Biochemist: An arginine on a loop of our target, a bacterial serine endoprotease, meets several side chains of the starting nanobody. Here are the sequences.

Target: MSDGQLKDGGKGIKIDEVVKGSPAAQAGLQKDDVIIGVNRDRVNSIAEMRKVLAAKPAIIALQIVRGNESIYLLMR

Starting nanobody: QVQLVESGGGLVQAGGSLRLSCAASGFTFRLYDMYWYRQAPGKEREWVAAINYFDGSAEYADSVKGRFTISRDNAKNTVYLQMNSLKPEDTAVYYCYVKGAGDYWGQGTQVTVSA

Here is the predicted structure of the unmutated complex.
């Protein structure tokens, strides 16, 4: 993952690669997806995402932009 | 380019109401949290309200809670601040702000509350 951009220049977290068999692959993440949200919270960087995940939520719901679509993915 | 244009400010008597608007362009409005800030003369800019991009839930500074309401209309790319029960202490320039589309502020709209 790296800090990345949406098409409008807005910030997010770009997926650079997805390891086969990983939790990311099982959740349906793909290369070039941009994470913009975790559990309703907008995240603009890896650092912001780490802060939200530091609360150790029981369920992790990702909001991503893939092409022109926004997609909701659940990680367990 | 991102633009945020505030309107609706003015002079109002204490106890009165105003509705501020912020028209947004140059970014995909529905994907970002929106914020109102204010700055009184001689003071630091302070946060007033935020509205969540995902579900439209709102948060408020303690000083305005119960009196101010933030809302958004994604079809019009506009965020609003309904200000009720205004006090002289609410006198400030009010700024619309977007985080994540860049670090963009509007130019502000003056709100003056007379005793």
């Amino acid at each position: 993952m790296s800090d990345g951009q949406l098409k409008d220049g807005g910030k997010g977290i770009k997926i650079d690669e997805v390891v086969k068999g990983s939790p990311a692959a099982q959740a349906g993440l793909q290369k070039d997806d941009v994470i913009i949200g975790v559990n309703r919270d907008r995240v603009n960087s890896i650092a912001e995402m780490r802060k939200v995940l530091a609360a150790k939520p029981a369920i992790i719901a990702l909001q991503i932009v893939r092409g022109n679509e926004s997609i909701y993915l659940l990680m367990r | 380019q991102v633009q945020l244009v505030e309107s609706g400010g003015g002079l109002v008597q204490a106890g009165g109401s105003l509705r501020l608007s912020c028209a947004a362009s140059g970014f995909t409005f529905r994907l970002y949290d929106m914020y109102w800030y204010r700055q009184a003369p001689g003071k630091e800019r302070e946060w007033v309200a935020a509205i969540n991009y995902f579900d439209g839930s709102a948060e408020y500074a303690d000083s305005v809670k119960g009196r101010f309401t933030i809302s958004r209309d994604n079809a019009k790319n506009t965020v609003y601040l309904q200000m009720n029960s205004l006090k002289p202490e609410d006198t400030a320039v009010y700024y619309c702000y977007v985080k994540g589309a860049g670090d963009y502020w509007g130019q502000g709209t003056q709100v003056t509350v007379s005793a």

Structural biologist: That arginine is R42, numbering each chain sequentially rather than by an antibody scheme. All structures and outcomes here are computed predictions, untested by experiment.

Biochemist: What is the verdict on F to S at binder position 54?

Structural biologist: Detrimental, as predicted. In CDR2, F54 rests against the target's R40, Q63 and Y72. With serine the binder finds no reliable placement, probably because so small a side chain cannot cover that surface.

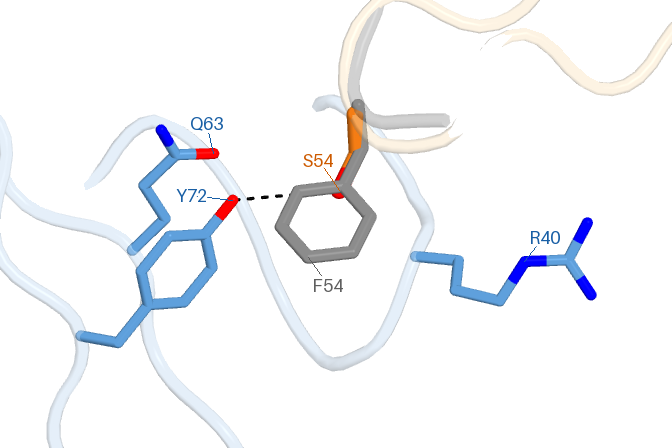
F to S at position 54 near target R40, Q63 and Y72, with the old side chain gray, the new one orange and target residues blue. Each close-up shows one of several predicted models, with close polar atoms joined by dashes; some don't hold up in repeat predictions, and the text doesn't count them.

Biochemist: Is the candidate with G to L at position 100 a worse binder than the current lead?

Structural biologist: Yes, it is predicted to be worse. G100, in CDR3, makes a backbone-to-backbone hydrogen bond with target K11. Leucine leaves the pose uncertain; a greasy branch may suit this polar stretch poorly.

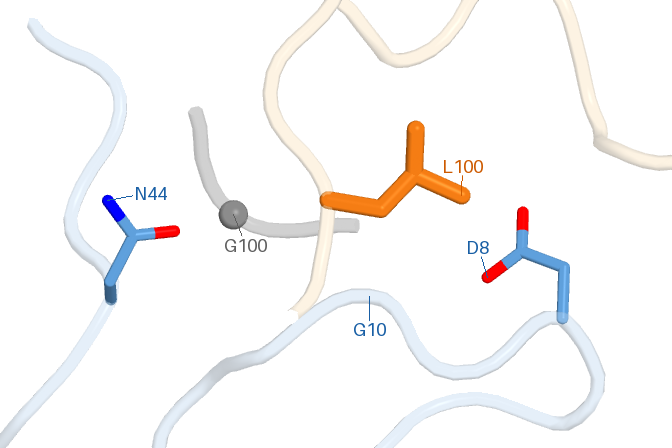
G to L at position 100, with target D8, G10 and N44.

Biochemist: With F to V at position 27, would binding suffer?

Structural biologist: Yes, predicted binding suffers. F27 only grazes target D8, so contacts hardly explain why valine unsettles the complex. The ring may support the shape of CDR1.

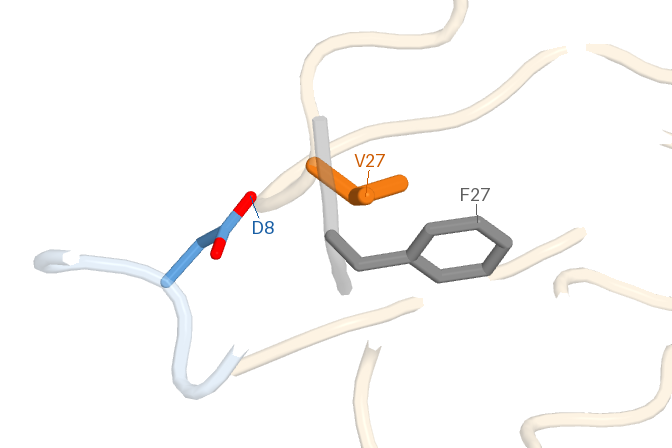
F to V at position 27, with target D8.

Biochemist: If G to R at position 100 were the only change, would binding stay the same?

Structural biologist: No, it is expected to decrease. The pose becomes doubtful, and with it the backbone bond to target K11. Arginine could in principle pair with target D8, but may be too long to fit.

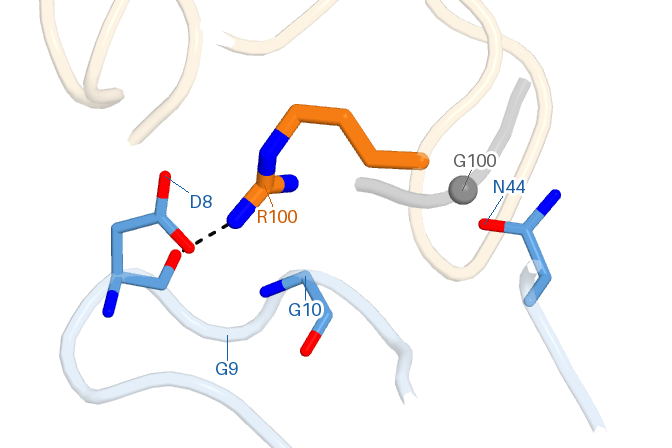
G to R at position 100, with target D8, G9, G10 and N44.

Biochemist: Your verdict on D to T at position 33?

Structural biologist: Detrimental in the prediction. D33, in CDR1, just brushes target R42, and threonine yields no dependable pose. Losing a negative charge near arginine might matter, but the contacts say little.

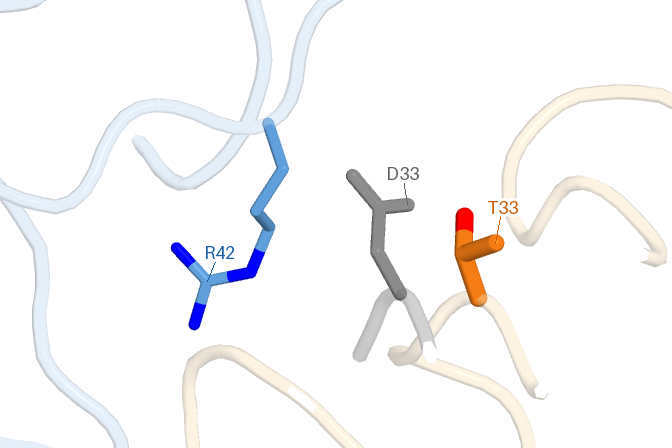
D to T at position 33, with target R42.

Biochemist: Does S to R at position 57 make a worse binder?

Structural biologist: No, a better one by prediction. S57, in CDR2, has no consistent target contact, whereas arginine reaches target D41 and forms a salt bridge. This candidate becomes the current lead.

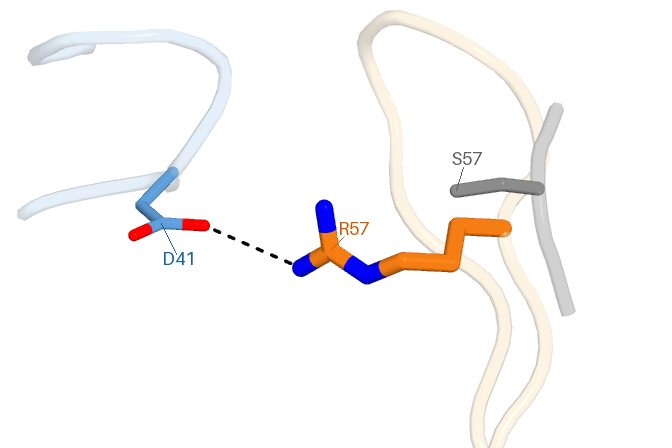
S to R at position 57, with target D41.

Biochemist: Would binding suffer with L to P at position 31?

Structural biologist: Yes, severely, in the prediction. L31, in CDR1, lies against target I36 and hydrogen-bonds to R42 through its backbone. Proline gives no trustworthy pose, plausibly because it shortens the hydrophobic reach and constrains that backbone.

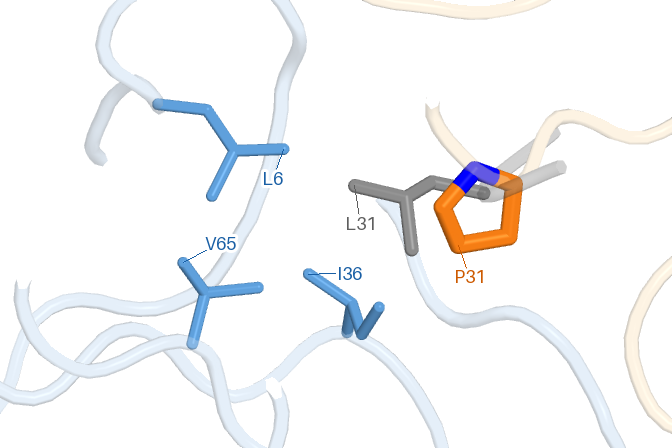
L to P at position 31, laid onto the earlier design's pose, with target L6, I36 and V65.

Biochemist: With only Y to N at position 53, would binding hold?

Structural biologist: No, predicted binding falls sharply. Y53, in CDR2, leans on target R42 and Q63 and hydrogen-bonds to Q63. Asparagine is polar too, but the placement turns unreliable, suggesting that the ring matters.

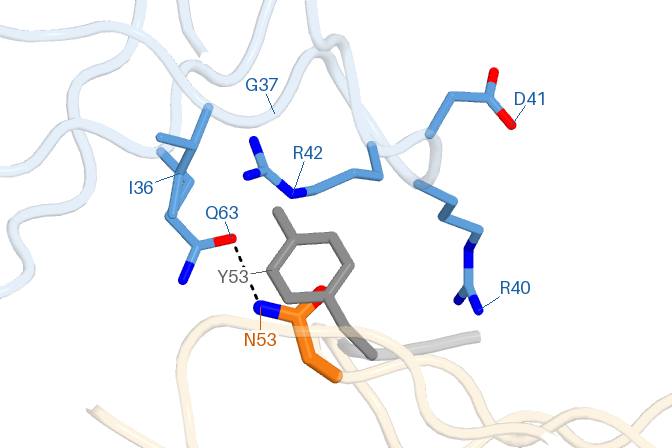
Y to N at position 53, with target I36, G37, R40, D41, R42 and Q63.

Biochemist: And the verdict on D to E at position 33?

Structural biologist: Predicted to be detrimental. Glutamate keeps the charge beside target R42, yet leaves the pose unresolved, as threonine does. Charge alone seems insufficient, and aspartate's faint contact does not explain the preference.

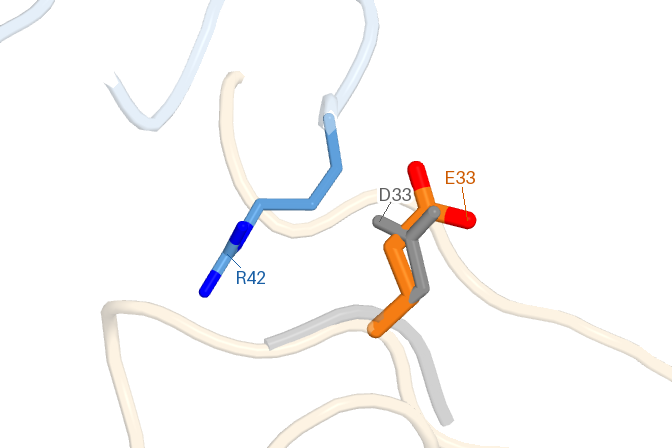
D to E at position 33, with target R42.

Biochemist: Is Y to F at position 32 worse than the current lead?

Structural biologist: Yes, far worse, as modelled. Y32, in CDR1, nestles against target D8, G10 and R42 and hydrogen-bonds to D8. Phenylalanine lacks only the hydroxyl, yet no convincing pose emerges, which points to that bond as an anchor.

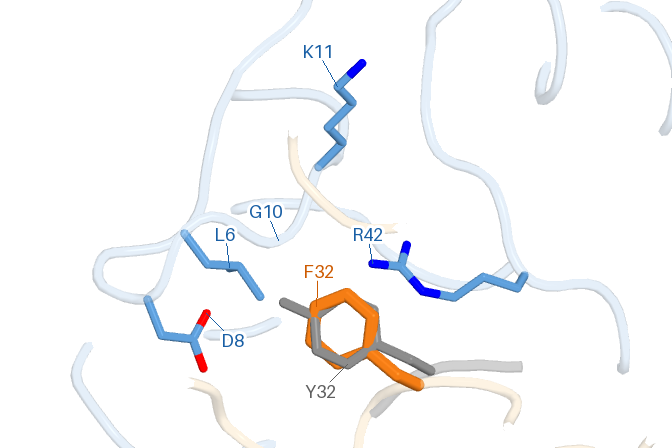
Y to F at position 32, with target L6, D8, G10, K11 and R42.

Biochemist: Would G to H at position 100 hurt binding?

Structural biologist: No, predicted binding improves greatly. In place of glycine's bond to K11, histidine lies along target D8, G9 and G10, hydrogen-bonding to the D8 side chain and the backbones of D8 and G10. Binder T28 also regains a hydrogen bond to D8 seen in the starting design. A compact polar ring seems to fit where leucine and arginine do not. The substitution joins R57 in the current lead.

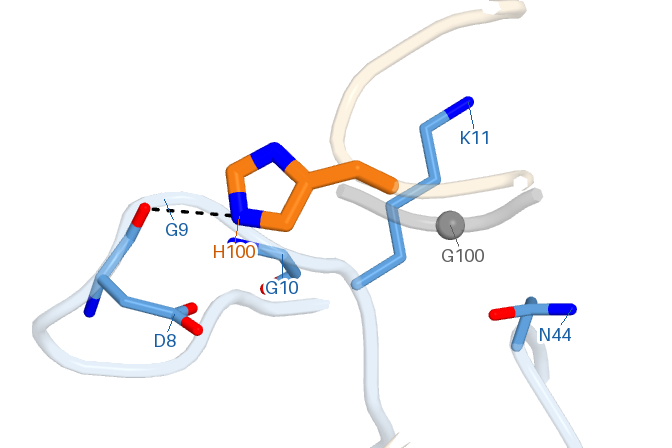
G to H at position 100, with target D8, G9, G10, K11 and N44.

Biochemist: If F to W at position 54 were the only difference, would binding be unchanged?

Structural biologist: No, it is computed to increase. Tryptophan keeps phenylalanine's contacts with target R40, Q63 and Y72 and extends to G37, V38, A61 and L62, while binder Y53 gains contact with I36. The larger ring presumably covers this partly hydrophobic patch more fully. W54 is carried forward.

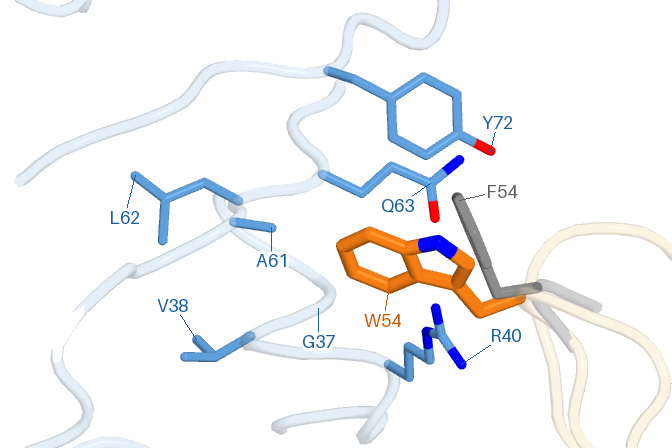
F to W at position 54, with target G37, V38, R40, A61, L62, Q63 and Y72.

Biochemist: What is the verdict on Y to S at position 53?

Structural biologist: Strongly detrimental, by prediction. Serine still hydrogen-bonds to target Q63, but loses tyrosine's packing against I36, R42 and Q63, and binder Y32 parts from R42. A new bond from binder R30 to the backbone of target N68 does not compensate. As with asparagine, the missing ring looks responsible.

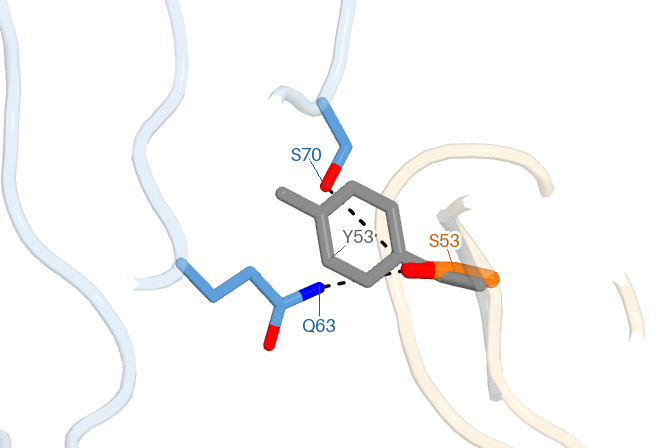
Y to S at position 53, the old binder laid onto the new pose, with target Q63 and S70.

Biochemist: Is the candidate with N to W at position 52 worse?

Structural biologist: Yes, predicted to be much worse. N52, in CDR2, hydrogen-bonds to the backbone of target R40, while tryptophan makes no lasting contact. Binder Y32 also loses G10 and Y53 loses I36, so the bulk may shift the interface.

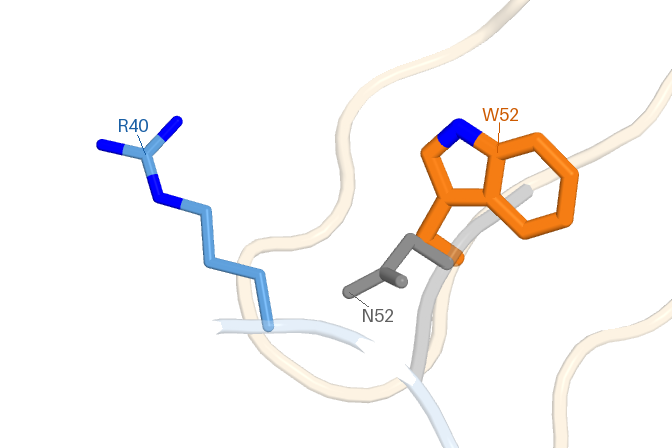
N to W at position 52, with target R40.

Biochemist: Would binding suffer from W to D at position 54?

Structural biologist: Yes, heavily, in the model. Tryptophan's broad contact gives way to an uncertain pose. Although target R40 offers an opposite charge, aspartate, like serine, probably leaves too much surface uncovered.

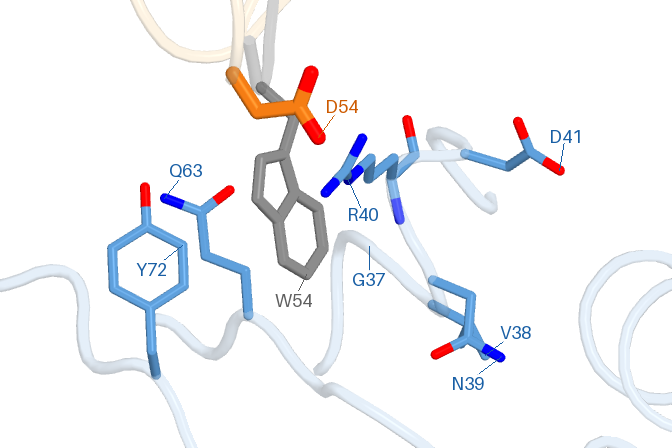
W to D at position 54, laid onto the earlier design's pose, with target G37, V38, N39, R40, D41, Q63 and Y72.

Biochemist: With N to E at position 52 alone, would binding remain the same?

Structural biologist: No, it is expected to drop steeply. Glutamate trades the bond to target R40's backbone for a salt bridge with its side chain. However, binder R57 now sits near the like-charged R40, Y32 loses G10 and W54 loses L62. Both replacements suggest that asparagine's short reach to the backbone helps seat the binder.

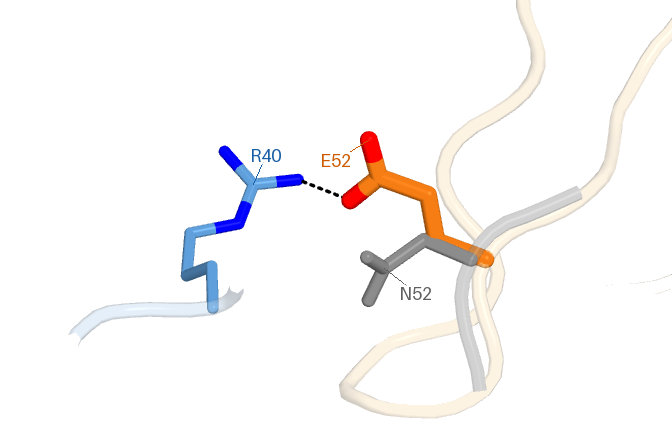
N to E at position 52, with target R40.

Biochemist: Which design comes out best overall?

Structural biologist: The one combining R57, H100 and W54, predicted to bind far better than the start, with a confidently modelled interface.

Final nanobody: QVQLVESGGGLVQAGGSLRLSCAASGFTFRLYDMYWYRQAPGKEREWVAAINYWDGRAEYADSVKGRFTISRDNAKNTVYLQMNSLKPEDTAVYYCYVKHAGDYWGQGTQVTVSA

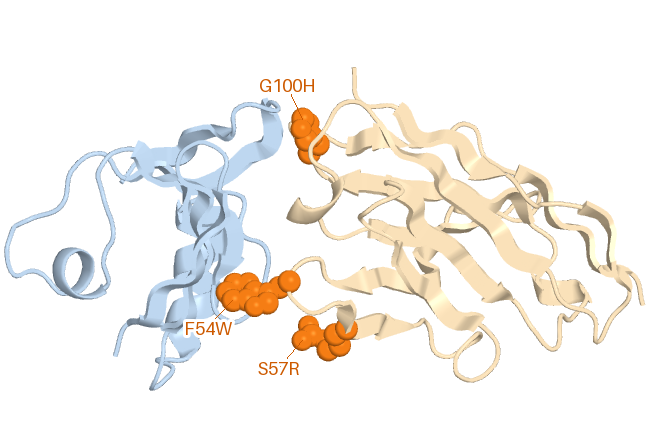
The whole final complex, target pale blue and binder pale orange, with side chains that differ from the start as orange spheres.

Biochemist: So what does this target want from a binder?

Structural biologist: The predictions favor hydrogen-bonding rings around target D8 and G10: tyrosine at binder position 32 and histidine at 100. They favor leucine at 31 and tyrosine at 53 against I36 and R42, and a large aromatic at 54, preferably tryptophan, between R40 and Y72. Position 52 suits a short polar residue reaching R40's backbone, with D55 supplying the salt bridge. Arginine is favored at 57, though its bridge to D41 is absent from the final model.

They argue for keeping F27 and D33 despite their faint contacts. They disfavor small side chains at 53 and 54, proline at 31, losing the hydroxyl at 32, leucine or arginine at 100, and larger residues at 52, even one that gains a salt bridge.